Mutating an antibody Fv against a YopX domain protein

The target is a YopX domain-containing protein from Bacillales. Its site is a largely acidic surface of strands and loops, with an exposed phenylalanine on one loop. Every structure and binding outcome here comes from computational prediction, and none is measured.

Target: MREIRFRAWDNVADEMLYAGEDFDVIFMLGSSGIECTDVRNGSPSGDGIDSMEHLIYMQWTGLNDSNGDPIYEGDIVGCESNGVERYQKRVICYDIHQAKYKTVPRSTYYANAGHGGWTGYELRAECEVLGNIHENPELLEGKA

Starting Fv: VH: QVQLQESGPGLVKPSETLSLTCTVSGFSMKGYYWHWVRQAPGKGLEWLGVILVFGLSKYNTPFTSRLTISVDTSKNQFSLKLSSVTAADTAVYYCARSKRKDSFHWGQGTLVTVSS VL: EIVLTQSPDFQSVTPKEKVTITCRASQSVYNKLHWYQQKPDQSPKLLIKHASTLESGIPSRFSGSGSGTDFTLTINSLEAEDAATYYCQQTRKYPYTFGQGTKLEIK

This is the structural model for those sequences.
Amino acid sequence: MREIRFRAWDNVADEMLYAGEDFDVIFMLGSSGIECTDVRNGSPSGDGIDSMEHLIYMQWTGLNDSNGDPIYEGDIVGCESNGVERYQKRVICYDIHQAKYKTVPRSTYYANAGHGGWTGYELRAECEVLGNIHENPELLEGKA
Amino acid sequence: QVQLQESGPGLVKPSETLSLTCTVSGFSMKGYYWHWVRQAPGKGLEWLGVILVFGLSKYNTPFTSRLTISVDTSKNQFSLKLSSVTAADTAVYYCARSKRKDSFHWGQGTLVTVSS
Amino acid sequence: EIVLTQSPDFQSVTPKEKVTITCRASQSVYNKLHWYQQKPDQSPKLLIKHASTLESGIPSRFSGSGSGTDFTLTINSLEAEDAATYYCQQTRKYPYTFGQGTKLEIK
Repeated sequence: MREIRFRAWDNVADEMLYAGEDFDVIFMLGSSGIECTDVRNGSPSGDGIDSMEHLIYMQWTGLNDSNGDPIYEGDIVGCESNGVERYQKRVICYDIHQAKYKTVPRSTYYANAGHGGWTGYELRAECEVLGNIHENPELLEGKA
Repeated sequence: QVQLQESGPGLVKPSETLSLTCTVSGFSMKGYYWHWVRQAPGKGLEWLGVILVFGLSKYNTPFTSRLTISVDTSKNQFSLKLSSVTAADTAVYYCARSKRKDSFHWGQGTLVTVSS
Repeated sequence: EIVLTQSPDFQSVTPKEKVTITCRASQSVYNKLHWYQQKPDQSPKLLIKHASTLESGIPSRFSGSGSGTDFTLTINSLEAEDAATYYCQQTRKYPYTFGQGTKLEIK
């Protein structure tokens, strides 16, 4: 059985939340999909319950990078297998048309947004995670 | 104005329990993460654990059987108890405050010596 | 557990020179990497948070750079009061960990 992992970006608090790693939040699967509950200020018998409806969820791709770090949707990676340039930055995206994760170059990432299909390269474990589009948007700015 | 001050016995006998209190001045403890860190003489910094105001805590793995961190919001304090101490537990103990997954604001530190 | 390895362990430096200290993480900590200065018998003092953000009240000769696994603290014109031990800390993943420290002395 394939291991399943998630993380969620809280765009109000500017925080990344990791399922199973962060002791201060709870991820749940319900009839409406994935929810994340903030238990930091109290988990009273009460409502539990400030379910955070603004979160952006990202799934683990099933692959780890060259340093053993999990590769998630929205990660920004440099390809190590070519040996030439680690700063060629690509975004991890899920292509719904081919049902797979791809590494999408910076210029193509902006051009493809909103279509569900991605022009890019196959994801391989030789890449290195540099950051992600939420915590490190500056990695996508400037140089092509 | 925000101050964190450790207090407790400076000398503890082997096999006994090391007990420290951190008093928080200048603001409420709610909404922050409250940590204990120690530094053995001449050594580096070692994170021991964290607690939230309502009692949810996380301990560093080697200490899970000996360490208890607790909070008393009525006194604006949080405390550390480390049982079954040995000479290896001799260190300066710091309390600290942080936001979630953020940098620390440190207390003054207090030396605790474990000796017969 | 994420191991942070600093380099060098010790450095003796002439005033006014540029000093570079590195911190390498065993797995990505993104930008959750902070730098502290500690003088003898004092608490650690925050210099740089989130890899590159200078803490209020810290002189501009201090700067931080890096992301992911490789981080650098730079002191651009060393002053005598900068003699201290410097630590990196990651707060990406529990347990939080520190580098082993870099002791900086003035010639």

Binder residues are marked HC (heavy chain) or LC (light chain), and unmarked residues are the target's. Numbering is sequential along each chain.

At the start, HC Y33, HC V50, HC L52, HC L56, HC K58 and LC Y94 surround target F23. HC F54 lies against the R40–G42 loop, HC R100 forms salt bridges with E15, D22 and D24, and HC K101 also pairs with D22.

Carrying HC F54T and HC K58V, the first mutant is predicted to bind about as well as the starting design. Threonine keeps only G42 of the phenylalanine's partners, while valine takes over the lysine's contact with F23. A new hydrogen bond from the HC G31 backbone to N41 may offset the lost packing. Neither mutation is kept.

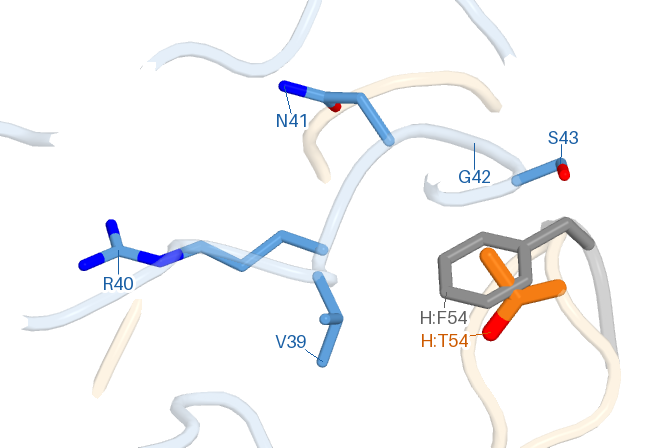
HC F54T beside target V39–S43, with the old side chain gray, the new one orange and target residues blue. Each close-up shows one of several predicted models, with close polar atoms joined by dashes; the text goes by what most predictions agree on, which may be fewer bonds.

According to the prediction, HC K58D with HC K101Y makes the binder worse at holding the target. The lysines lie against F23 and pair with D22, respectively, but their replacements cannot be placed reliably. Removing two positive charges and adding a negative one plausibly suits this acidic site poorly.

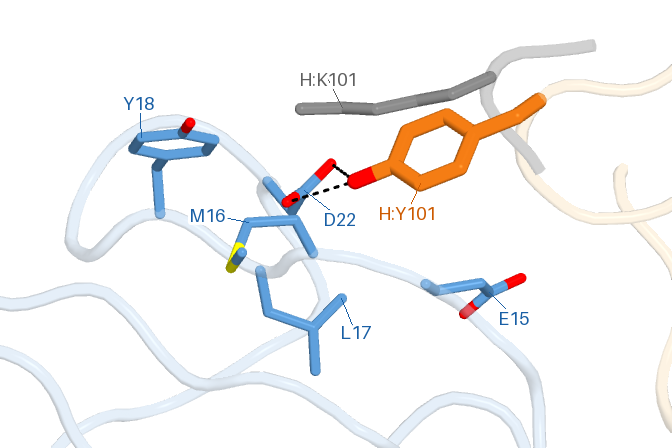
HC K101Y near target E15–Y18 and D22.

The binder with HC S57R and LC Q27L is expected to bind far less avidly than the running best. The original residues only graze F23 and D69, respectively, and the mutant's pose is uncertain, so the contacts do not explain the large drop.

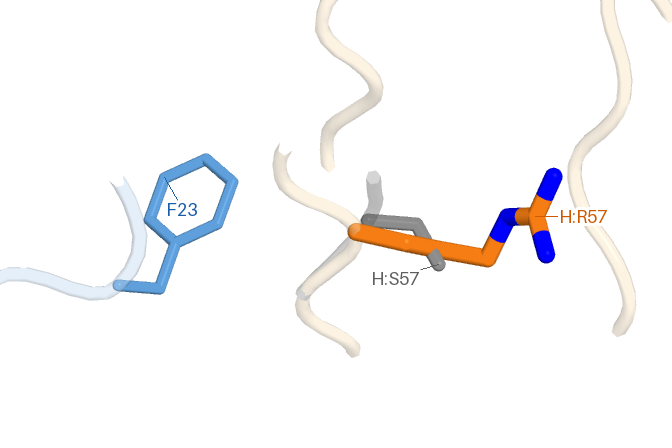
HC S57R near target F23, with the mutant laid onto the earlier pose.

Carrying HC R100H and LC Y30N, the Fv is predicted to be a weaker binder than the running best. No dependable pose emerges. Histidine, shorter and mostly neutral, is unlikely to keep the arginine's salt bridges, and asparagine offers less surface than tyrosine to V129 and G131. Either could be responsible.

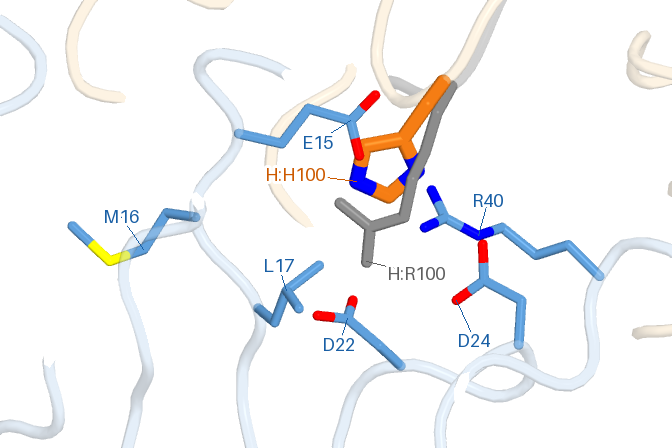
HC R100H among target E15, D22, D24 and R40, with the mutant laid onto the earlier pose.

In the prediction, HC F54Y with LC R92Y loosens the binder's hold. The first adds a hydroxyl to the ring beside R40–G42, and the second removes an arginine that rests on Y18 and pairs with E21. Crowding or lost charge could matter, but the modelled complex is too uncertain to tell.

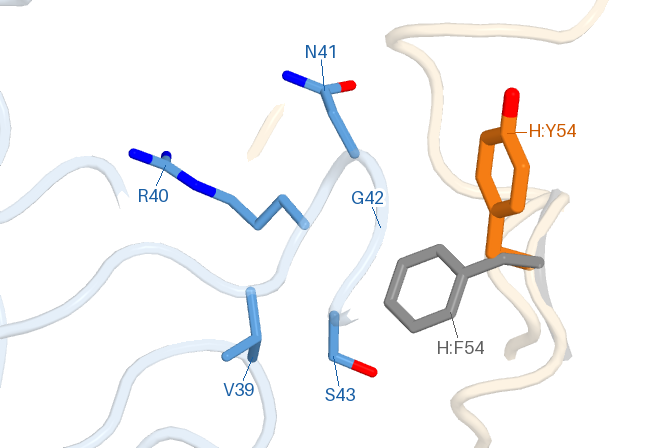
HC F54Y beside target V39–S43, with the mutant laid onto the earlier pose.

The binder with HC F54N is expected to bind far more avidly than the running best. Where phenylalanine only leans on the loop, asparagine hydrogen-bonds to the backbone of V39, R40 and G42. A short amide seems well matched to these exposed peptide groups. Elsewhere, HC R100 trades D22 for D38 and meets L17, while HC K101 takes over its bond to the M16 backbone. This mutant becomes the running best.

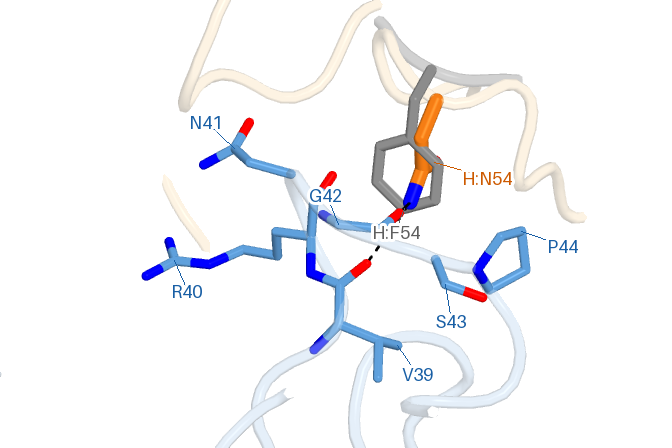
HC F54N beside target V39–P44.

Carrying HC L52G, the Fv is computed to be a weaker binder than the new running best. Leucine packs against both F23 and R40, whereas glycine makes no lasting contact. Neighboring residues pick up contacts with R40 and D24, apparently too little to replace the hydrophobic side chain.

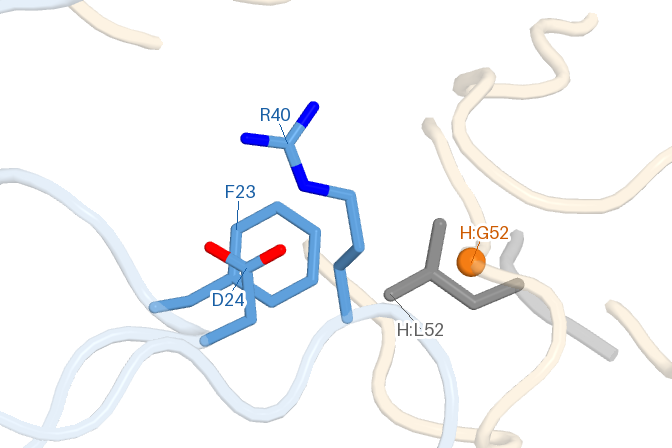
HC L52G near target F23, D24 and R40.

According to the prediction, HC R100S makes the binder much worse at holding the target. Arginine bridges to E15, D24 and D38 and lies against L17 and R40. Serine manages only a hydrogen bond to E15, and LC contacts with R7 and V129 also disappear. A long cation among these acids appears well worth having, despite the like charge of R40 nearby.

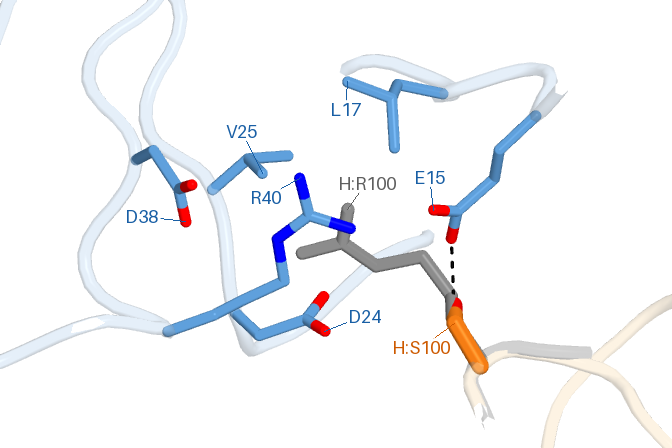
HC R100S among target E15, L17, D24, D38 and R40.

The binder with HC S57W and LC Q27Y is expected to bind far less avidly than the running best. Tryptophan, like serine, hardly reaches F23, while tyrosine gains packing along N67–D69. HC R100 shifts from L17, D38 and R40 toward M16 and D22. Both mutants that enlarge HC S57 fare badly, suggesting a need for a small residue there, but both also change LC Q27.

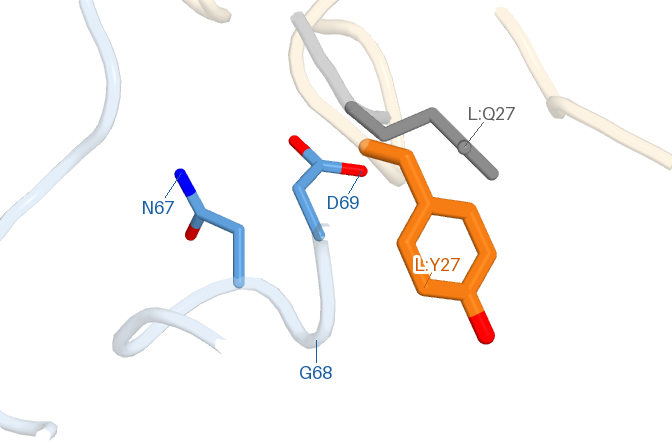
LC Q27Y beside target N67, G68 and D69.

Carrying HC G31D and HC K101N, the binder is predicted to be little different from the running best. Neither glycine nor aspartate engages the target steadily. Asparagine merely brushes M16, giving up the lysine's hydrogen bond there and its salt bridge to D22. HC R100 takes over both, which may compensate, though it loses its bridges to E15 and D38. Neither mutation is kept.

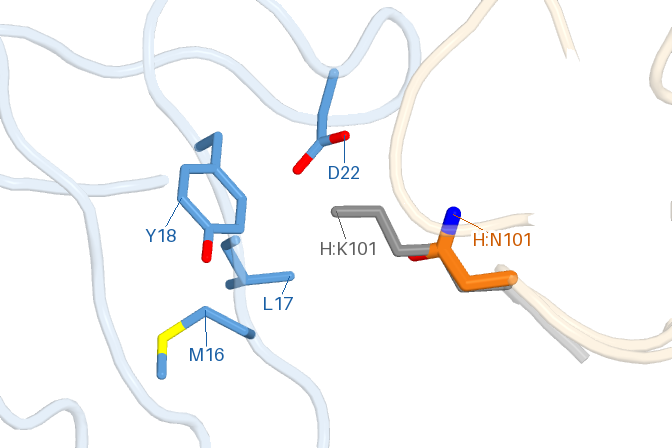
HC K101N near target M16–Y18 and D22.

In the prediction, HC N54D with LC Q27K weakens the binder's hold. Aspartate loses the asparagine's backbone hydrogen bonds and only skims V39 and G42, perhaps because its side chain cannot donate to a carbonyl. Lysine makes only glancing contact with N67–D69. The aspartate is the likelier cause, though it is not tried alone.

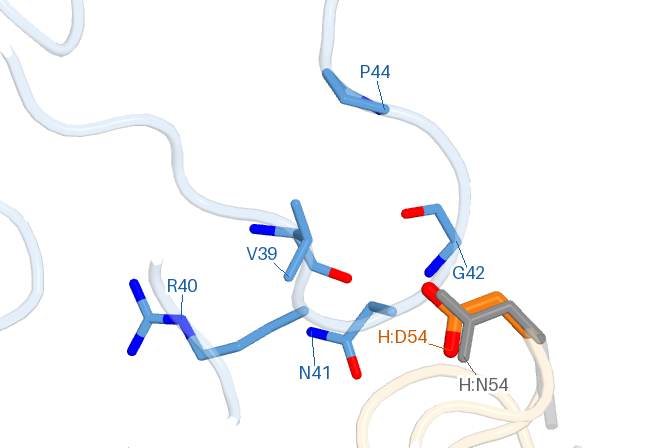
HC N54D beside target V39–G42 and P44.

The binder with HC K30S and HC N54Q is expected to bind less avidly than the running best. Serine drops a faint contact with N41. Glutamine rests on R40 and bonds to its backbone, but loses the bonds to V39 and G42. Its extra methylene may put the amide out of register with the loop, although the serine could contribute too.

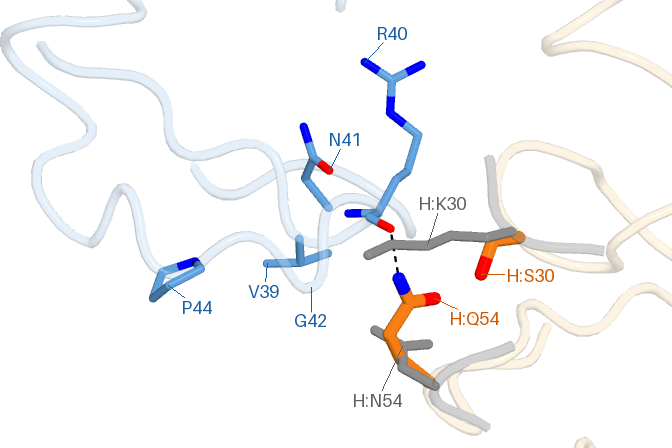
HC N54Q and HC K30S near target V39–G42 and P44.

Carrying HC Y33N and HC L52N, the Fv is modelled as a weaker binder than the running best. Tyrosine packs against F23, D24 and R40 and hydrogen-bonds to D24, while its replacement scarcely reaches the target. HC N52 keeps the leucine's contact with R40 and bonds to D24, but both positions let go of F23. New polar contacts apparently do not repay the lost packing.

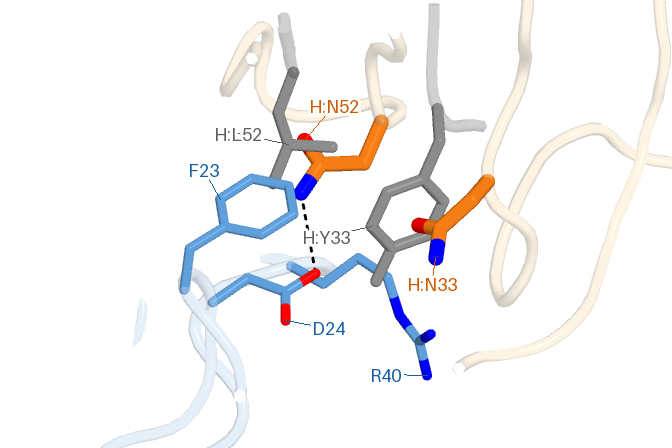
HC L52N and HC Y33N near target F23, D24 and R40.

According to the prediction, HC S103A with LC Q27R makes the binder better at holding the target. Where glutamine just grazes D69, arginine packs against it and forms a salt bridge, which the earlier lysine does not. HC 103 has no steady target contact before or after. LC Y30 gains W9 and D14 and HC K101 gains E15, while HC R100 loses its bridge to E15. The D69 pairing is a plausible cause, but an indirect effect of alanine cannot be excluded. Both mutations are kept.

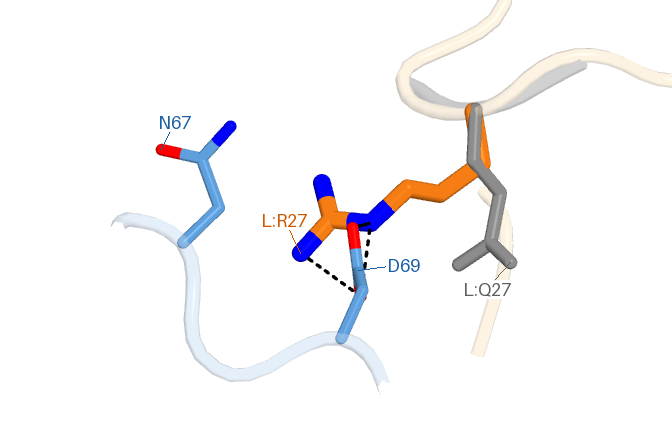
LC Q27R beside target N67 and D69, with the old binder laid onto the new pose.

The best design overall carries HC F54N, HC S103A and LC Q27R. It is predicted to bind far better than the start, and its interface is modelled with confidence.

Final Fv: VH: QVQLQESGPGLVKPSETLSLTCTVSGFSMKGYYWHWVRQAPGKGLEWLGVILVNGLSKYNTPFTSRLTISVDTSKNQFSLKLSSVTAADTAVYYCARSKRKDAFHWGQGTLVTVSS VL: EIVLTQSPDFQSVTPKEKVTITCRASRSVYNKLHWYQQKPDQSPKLLIKHASTLESGIPSRFSGSGSGTDFTLTINSLEAEDAATYYCQQTRKYPYTFGQGTKLEIK

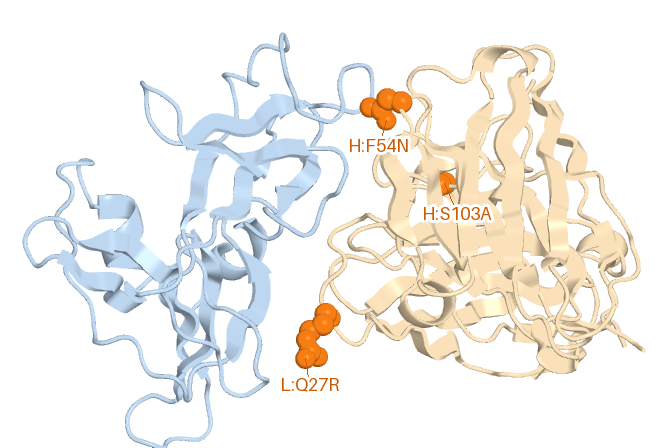
The final complex, with the target pale blue, the binder pale orange and side chains that differ from the start as orange spheres.

Against this target, the predictions favor aromatic and aliphatic packing around F23, from HC Y33 and HC L52 alongside HC V50, HC L56 and LC Y94. The V39–G42 backbone is best served by asparagine at HC 54, a short amide that can both donate and accept hydrogen bonds. The acids D24 and D38 call for arginine at HC 100. Arginine at LC 27, reaching D69, is also favored, at least together with alanine at HC 103.

The predictions argue most directly against stripping the side chain from HC 52 or putting a small neutral residue at HC 100. On the weaker evidence of paired mutations, they also discourage aspartate or glutamine at HC 54, bulk at HC 57, and small polar or acidic replacements for the residues that enclose F23.